Mutating a minibinder against a Basidiomycota flavoprotein

The target was a flavoprotein from Basidiomycota, with the sequence MHGNKAPIASYPVVKPDDLTRFDGFVMGFPTRYGRAPAQVSSFFDATGGLWMKGALVGKFATVFTSTASQHGGQETTALTTMPFFAHHGIIYVPIGFQNKELSDIATVGGGSAWGGGTVAGGDGALQPTSNDLAVAKGQGTFFAKVVGQYVKGAQ

The starting minibinder was DDDDDKKLDKLYKKAGDSAEKLLEELQKKQVAFVNLMIRRDKNGRLEVVISIIDDDGEEVEIEKDEDD

Predicted structure:
Amino acid sequence: MHGNKAPIASYPVVKPDDLTRFDGFVMGFPTRYGRAPAQVSSFFDATGGLWMKGALVGKFATVFTSTASQHGGQETTALTTMPFFAHHGIIYVPIGFQNKELSDIATVGGGSAWGGGTVAGGDGALQPTSNDLAVAKGQGTFFAKVVGQYVKGAQ
Amino acid sequence: DDDDDKKLDKLYKKAGDSAEKLLEELQKKQVAFVNLMIRRDKNGRLEVVISIIDDDGEEVEIEKDEDD
């Protein structure tokens, strides 16, 4: 059970300006009919001032998602976020097939070459599989390495 | 440089562990948006910050693991 430890400090993402203080973003959201929920769109809509300043140019992003069913938006949810990244000059980091768990055809999996994911079932009752968790861990590890090496190289 | 590489590998793994935990949080009802934000500071350390927004657009408090 994660979450039973000492208090966690977090930066609220209620204000888009907070993005300027970071180099990269691992974003996760459930699918809604193959795309991110309205709350994600509302957050993106508030980035106009950052767009005008080019404040996010050269930063990195990657996406993982949750769907109710197989074939329910595993790829399209990430794909439909790409225009937001492109308009800001944000560099997307896909995972490809480096995580062998994505090649497992014996169990239901939630990820894709775009990023990790999980199949939650119609009421969200299904838990992530060990394969889904391994892909998400690999995604975060790889993403941090890409961002970290880029920032080091730019110094 | 060699010590930097070992410290970075540990921090990369920490980011992976955090992404793994956020996938679990995404499964919870009323979670609309999770965001793991990563920054490499001037000392070469990786700062990892987590934010969660629910279906009402409200921030959800979560626990943050301390860096080792």

Nothing was measured in the lab: every structure and outcome here is a computed prediction.

Step 1 changed binder V to F at position 49 and D to E at position 55. V49 had rested on target F22, and D55 had a backbone hydrogen bond to target Q39. Predicted recognition of the target was intact. Both contacts survived, and E55 added a salt bridge to target R32, but the starting sequence remained the working design.

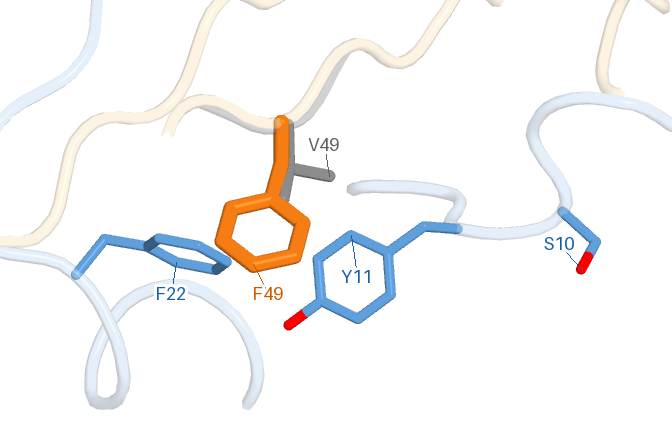
V to F at position 49 near target Y11 and F22, with the old side chain gray, the new one orange and target residues blue. Here and below, any dashes link polar atoms that lie close in one sampled model; only those that persist from model to model count as bonds in the text.

Step 2 made F to M at position 33 and S to L at position 51. F33 had sat among target M27, F29, V40 and F43, while S51 had no steady partner. Predicted binding was on par with the working design. M33 kept all but M27, suggesting that a flexible hydrophobe can serve here, and L51 reached target P12, V14 and D18.

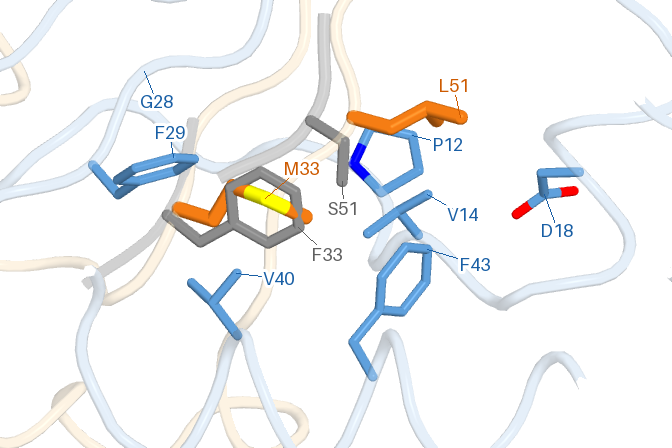
F to M at position 33 and S to L at position 51, with target V14, F29, V40 and F43.

Step 3 tried L to M at position 23 and K to A at position 64. Helical L23 had nestled among target F64, G117, T118, P128, D132, L133 and A136; K64 had grazed target P7 and I8. The modelled complex bound as tightly as before. M23, similarly sized and nonpolar, filled much the same site, while A64 had no lasting contact.

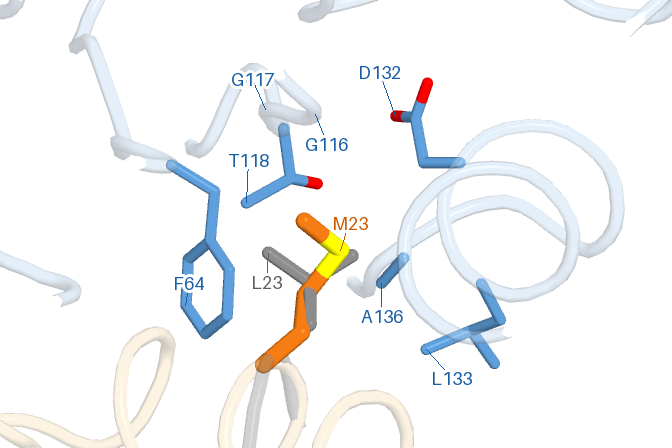
L to M at position 23, with target F64, L133 and A136.

Step 4 introduced A to L at position 19 and L to K at position 26. A19 had skimmed target F64, A136 and G140, and L26 had covered target G28, F29 and F64 through S66. The variant was predicted to underperform the working design badly. The binder shifted, L19 pressed into the surface above it, and K26 touched only target F29 and P30. A charge probably suits this largely nonpolar site poorly, though crowding by L19 may have contributed.

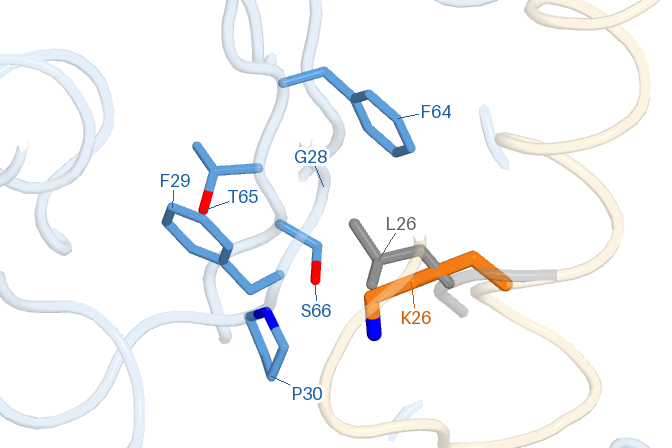
L to K at position 26, with target F29, P30 and F64.

Step 5 combined I to V at position 38 with K to T at position 64. I38 had backbone hydrogen bonds to target D23 and G24 and leaned on F143 and A144; K64 was peripheral. This was an equally effective binder in the prediction. V38 lost the side-chain contacts but kept the backbone bonds, which may matter more, and T64 met target Y11.

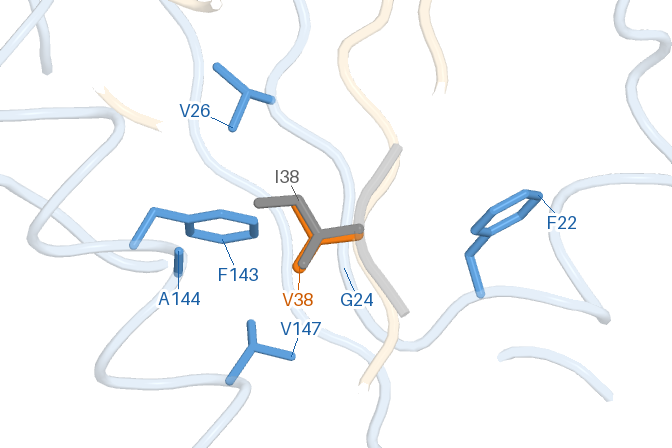
I to V at position 38, with target G24, F143 and A144.

Step 6 changed L to G at position 23 and R to K at position 40. L23 had filled the site between target F64 and L133. R40 had hydrogen-bonded to target D23 and G148 and lain against V151 and the similarly charged K152. The pair was a predicted loss for binding. G23 scarcely reached the target, and K40 traded those hydrogen bonds for one to Q155. An emptied pocket and a less stable helix are plausible causes, but neither mutation was isolated.

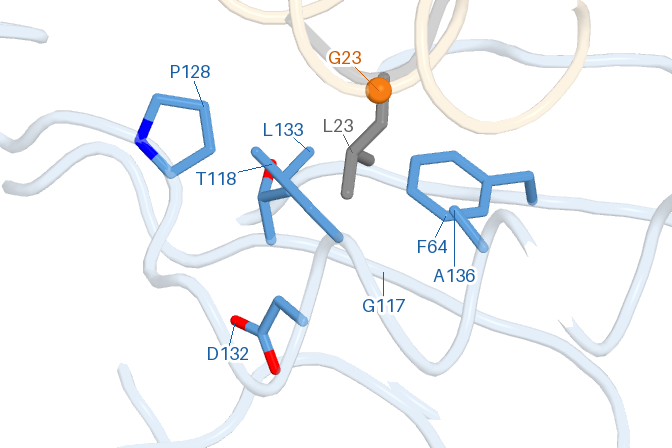
L to G at position 23, with target F64, T118 and L133.

Step 7 made K to H at position 13 and L to W at position 36. K13 had sat near the positive target K137, and L36 had met target V26 through both backbone and side chain. Predicted recognition was poorer. H13 only brushed target T141, while W36 added F143. Nearby binder V34 came away from target G28 and F64, so the large ring may have disturbed the strand's fit.

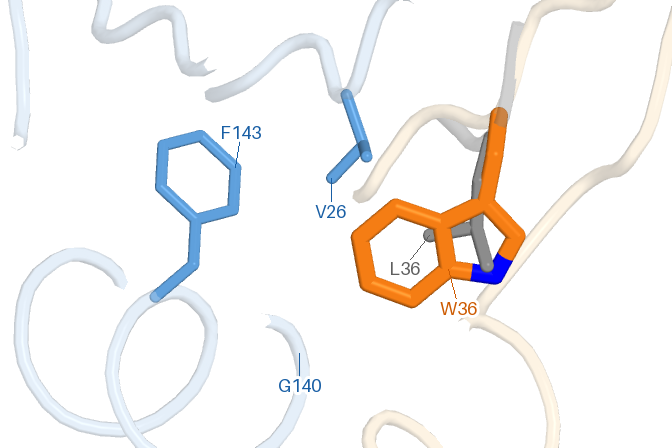
L to W at position 36, with target V26 and F143.

Step 8 tried M to L at position 37 and R to L at position 40. M37 had touched target F22 and F25, and R40 lay along G148 and V151, close to K152. Predicted binding was superior, and this became the working design. L37 extended its contacts to target V14 and L19. L40 kept the backbone bond to D23 and the contacts with G148 and V151, and binder D5 formed a salt bridge with K152. Fuller hydrophobic packing and relief of charge repulsion could each have helped.

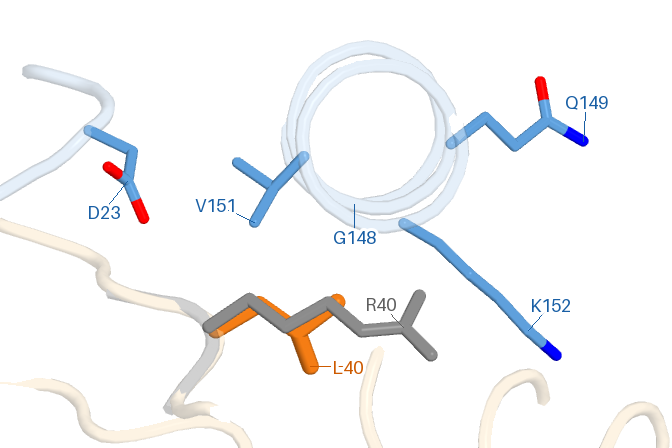
R to L at position 40, with target G148, V151 and K152.

Step 9 paired S to L at position 51 with E to F at position 63. S51 now hydrogen-bonded to the backbone of target V14, and E63 had no stable contact. The complex was expected to bind as tightly as the working design. L51 again met target P12, V14 and D18, and F63 found A6 and P7, so extra hydrophobic contact here apparently added little.

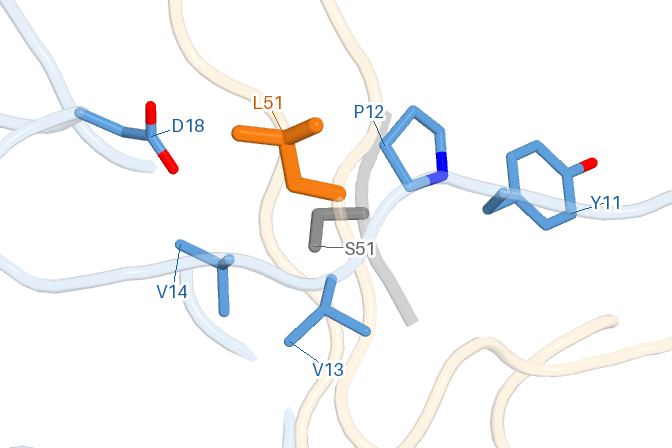
S to L at position 51, with target P12, V14 and D18.

Step 10 introduced L to K at position 36 and I to V at position 52, where the old residues had touched target V26 and Y11, respectively. In the prediction, the binder fell far short of the working design. Both contacts persisted, but binder V34 again lost target G28 and F64. The likelier culprit was lysine's charge beside nonpolar V26, although V52 was not tested alone.

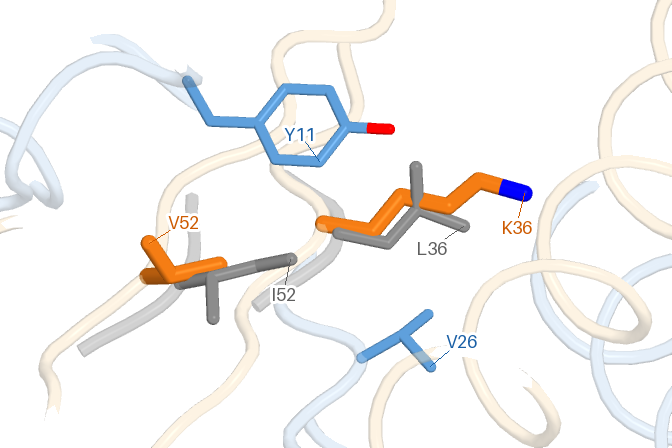
L to K at position 36 and I to V at position 52, with target V26 and Y11.

Step 11 changed L to E at position 8 and L to F at position 22. These leucines had only grazed target K152 and F64, respectively. The variant was a weaker predicted binder. E8 stayed marginal, and F22 settled against F64. The contacts do not explain the decline.

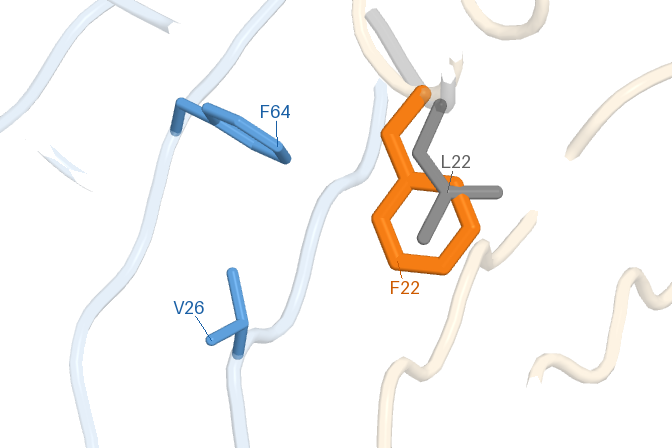
L to F at position 22, with target V26 and F64.

Step 12 made V to Y at position 34 and E to L at position 61. V34 had a backbone hydrogen bond to target G28 and fitted against G28 and F64; E61 had no regular partner. This was a computed loss for binding. The binder moved, with Y34 keeping the backbone bond but meeting target Y11 instead, and L61 touching M1 and H2. Tyrosine was probably too large for valine's place.

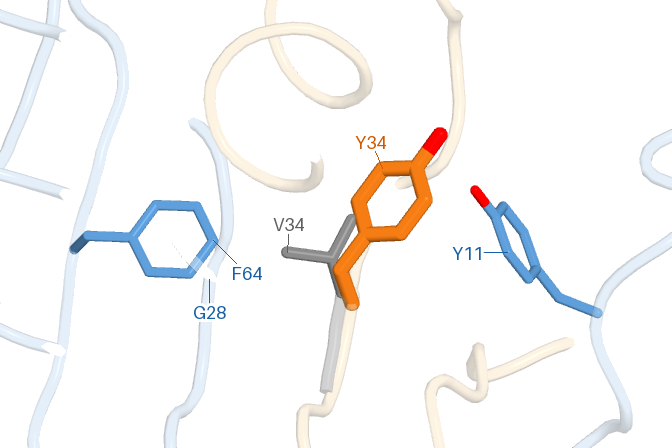
V to Y at position 34, with target Y11, G28 and F64.

Step 13 tried D to L at position 17 and I to Y at position 38. D17 had formed a salt bridge with target K137, and I38 had leaned on F143 and A144. Modelled recognition was poorer. L17 still touched K137 but could not pair with its charge, and Y38 kept the backbone bonds while adding target V26. Either the lost salt bridge or the extra bulk could have been responsible.

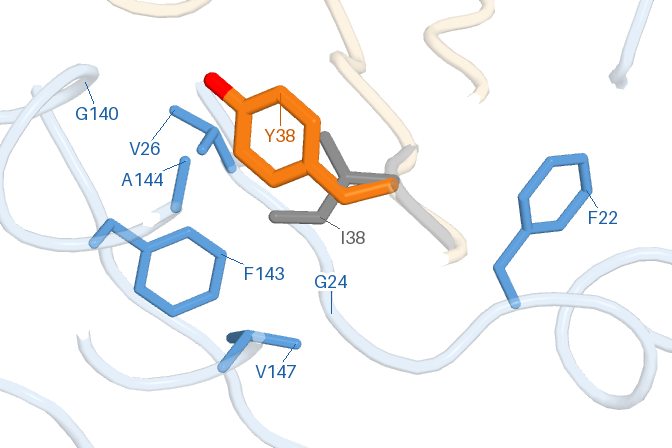
I to Y at position 38, with target V26, F143 and A144.

Step 14 combined A to E at position 19 with A to T at position 32. A19 had lightly met target F64, A136 and G140, and A32 had rested on Q39. Predicted binding matched the working design. T32 added target P37, while E19 made the contacts L19 had made, plus a hydrogen bond to the G140 backbone. That tolerance for a larger residue pointed toward K26 as the trouble in step 4, without proving it.

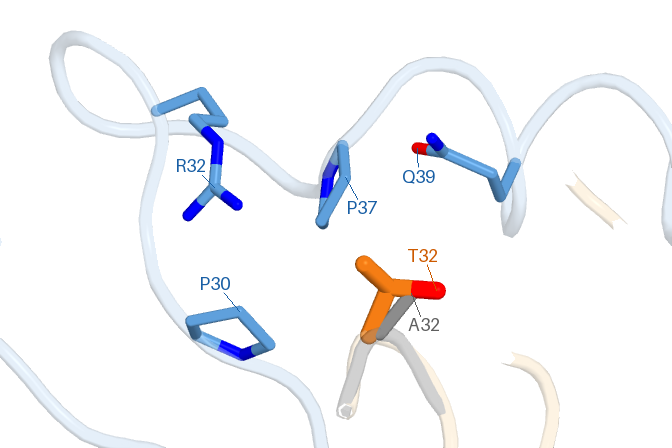
A to T at position 32, with target P37 and Q39.

Step 15 changed L to F at both positions 26 and 36. L26 had occupied the site by target F29 and F64, and L36 had lain on V26. The modelled complex bound less tightly. F26 gained target P30 and lost T65, while F36 kept the same partner. The contacts changed little, though rigid rings may fit these sites less well than leucine.

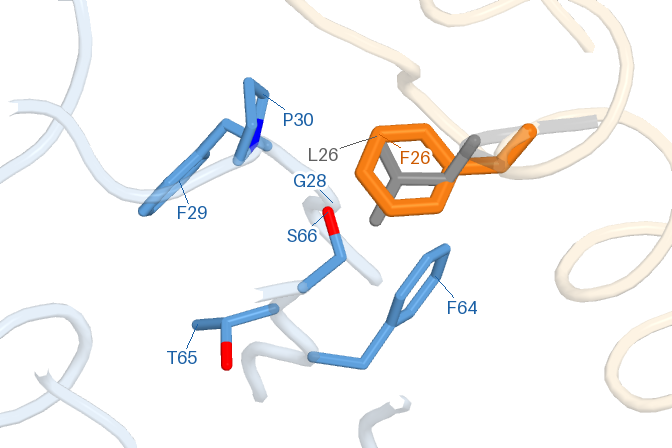
L to F at position 26, with target F29, P30, F64 and T65.

Step 16 introduced Y to Q at position 12 and E to W at position 61. Y12 had lain across target A144, K145 and G148, and E61 had no consistent contact. The variant was predicted to outperform the working design and replaced it. Q12 retained A144 and K145, while W61 only brushed target N4. Binder L8 and L11 now reached target G148 and A144, respectively, so the slimmer glutamine may have let the helix settle closer, although W61 could also have contributed.

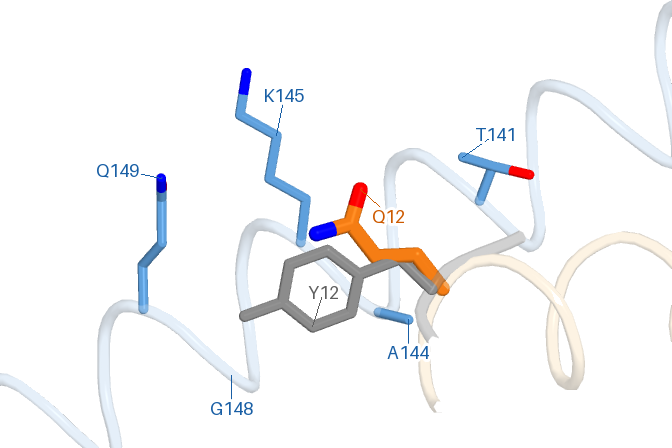
Y to Q at position 12, with target A144, K145 and G148.

Step 17 made E to Q at position 20 and Q to I at position 27. E20 had lain against target L133 and K137; Q27 had hydrogen-bonded to target T118 and L126. The predicted binder was equally effective. Q20 added a hydrogen bond to the L133 backbone, and I27 rested on target A120, Q127 and P128, perhaps offsetting its lost polar bonds.

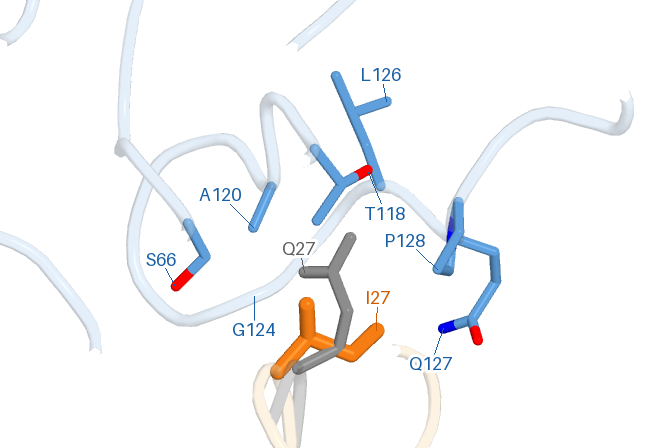
Q to I at position 27, with target T118, A120 and P128.

Step 18 tried E to A at position 59 and K to A at position 64. E59 had touched target V13 and hydrogen-bonded to the V14 backbone, and K64 now leaned on target Y11. The pair was binding-neutral in the prediction. A59 kept only V13 and A64 lost contact, suggesting that these outlying interactions were dispensable.

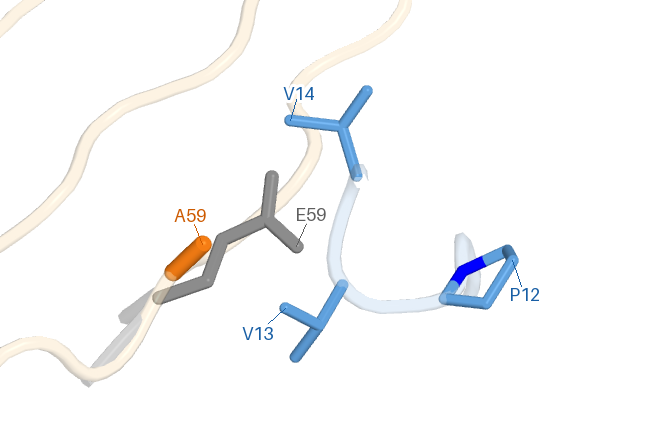
E to A at position 59, with target V13 and V14.

The best design came from step 16, with a confidently predicted interface and better predicted binding than the start. It carried M to L at position 37, R to L at position 40, Y to Q at position 12 and E to W at position 61, giving the sequence DDDDDKKLDKLQKKAGDSAEKLLEELQKKQVAFVNLLIRLDKNGRLEVVISIIDDDGEEVWIEKDEDD

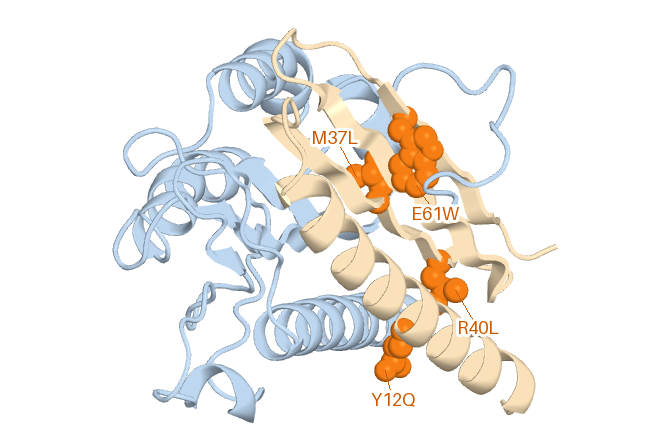
The final complex, with the target pale blue, the binder pale orange and side chains that differ from the start as orange spheres.

For this target, the predictions favor a binder strand whose backbone at positions 34, 36 and 38 pairs with target D23 through G28, alongside a closely fitted helix. Since mutations came in pairs, individual preferences remain inferences. The strand did best with modest aliphatic side chains: V34, L36, and I or V at 38, with L37 facing target L19, F22 and F25, and uncharged L40 near target K152. Binder position 33 accepted F or M. On the helix, the predictions favor L or M at 23 and L at 26, around target F64, along with Q12 beside target A144 and an acidic residue at 17 opposite target K137.

Binder positions 49, 51, 59 and 64 were forgiving, and added contacts there brought no clear predicted gain. The changes to avoid are those that accompanied predicted losses: lysine at 26 or 36 above all, glycine at 23, and aromatic rings at 22, 26, 34, 36 or 38.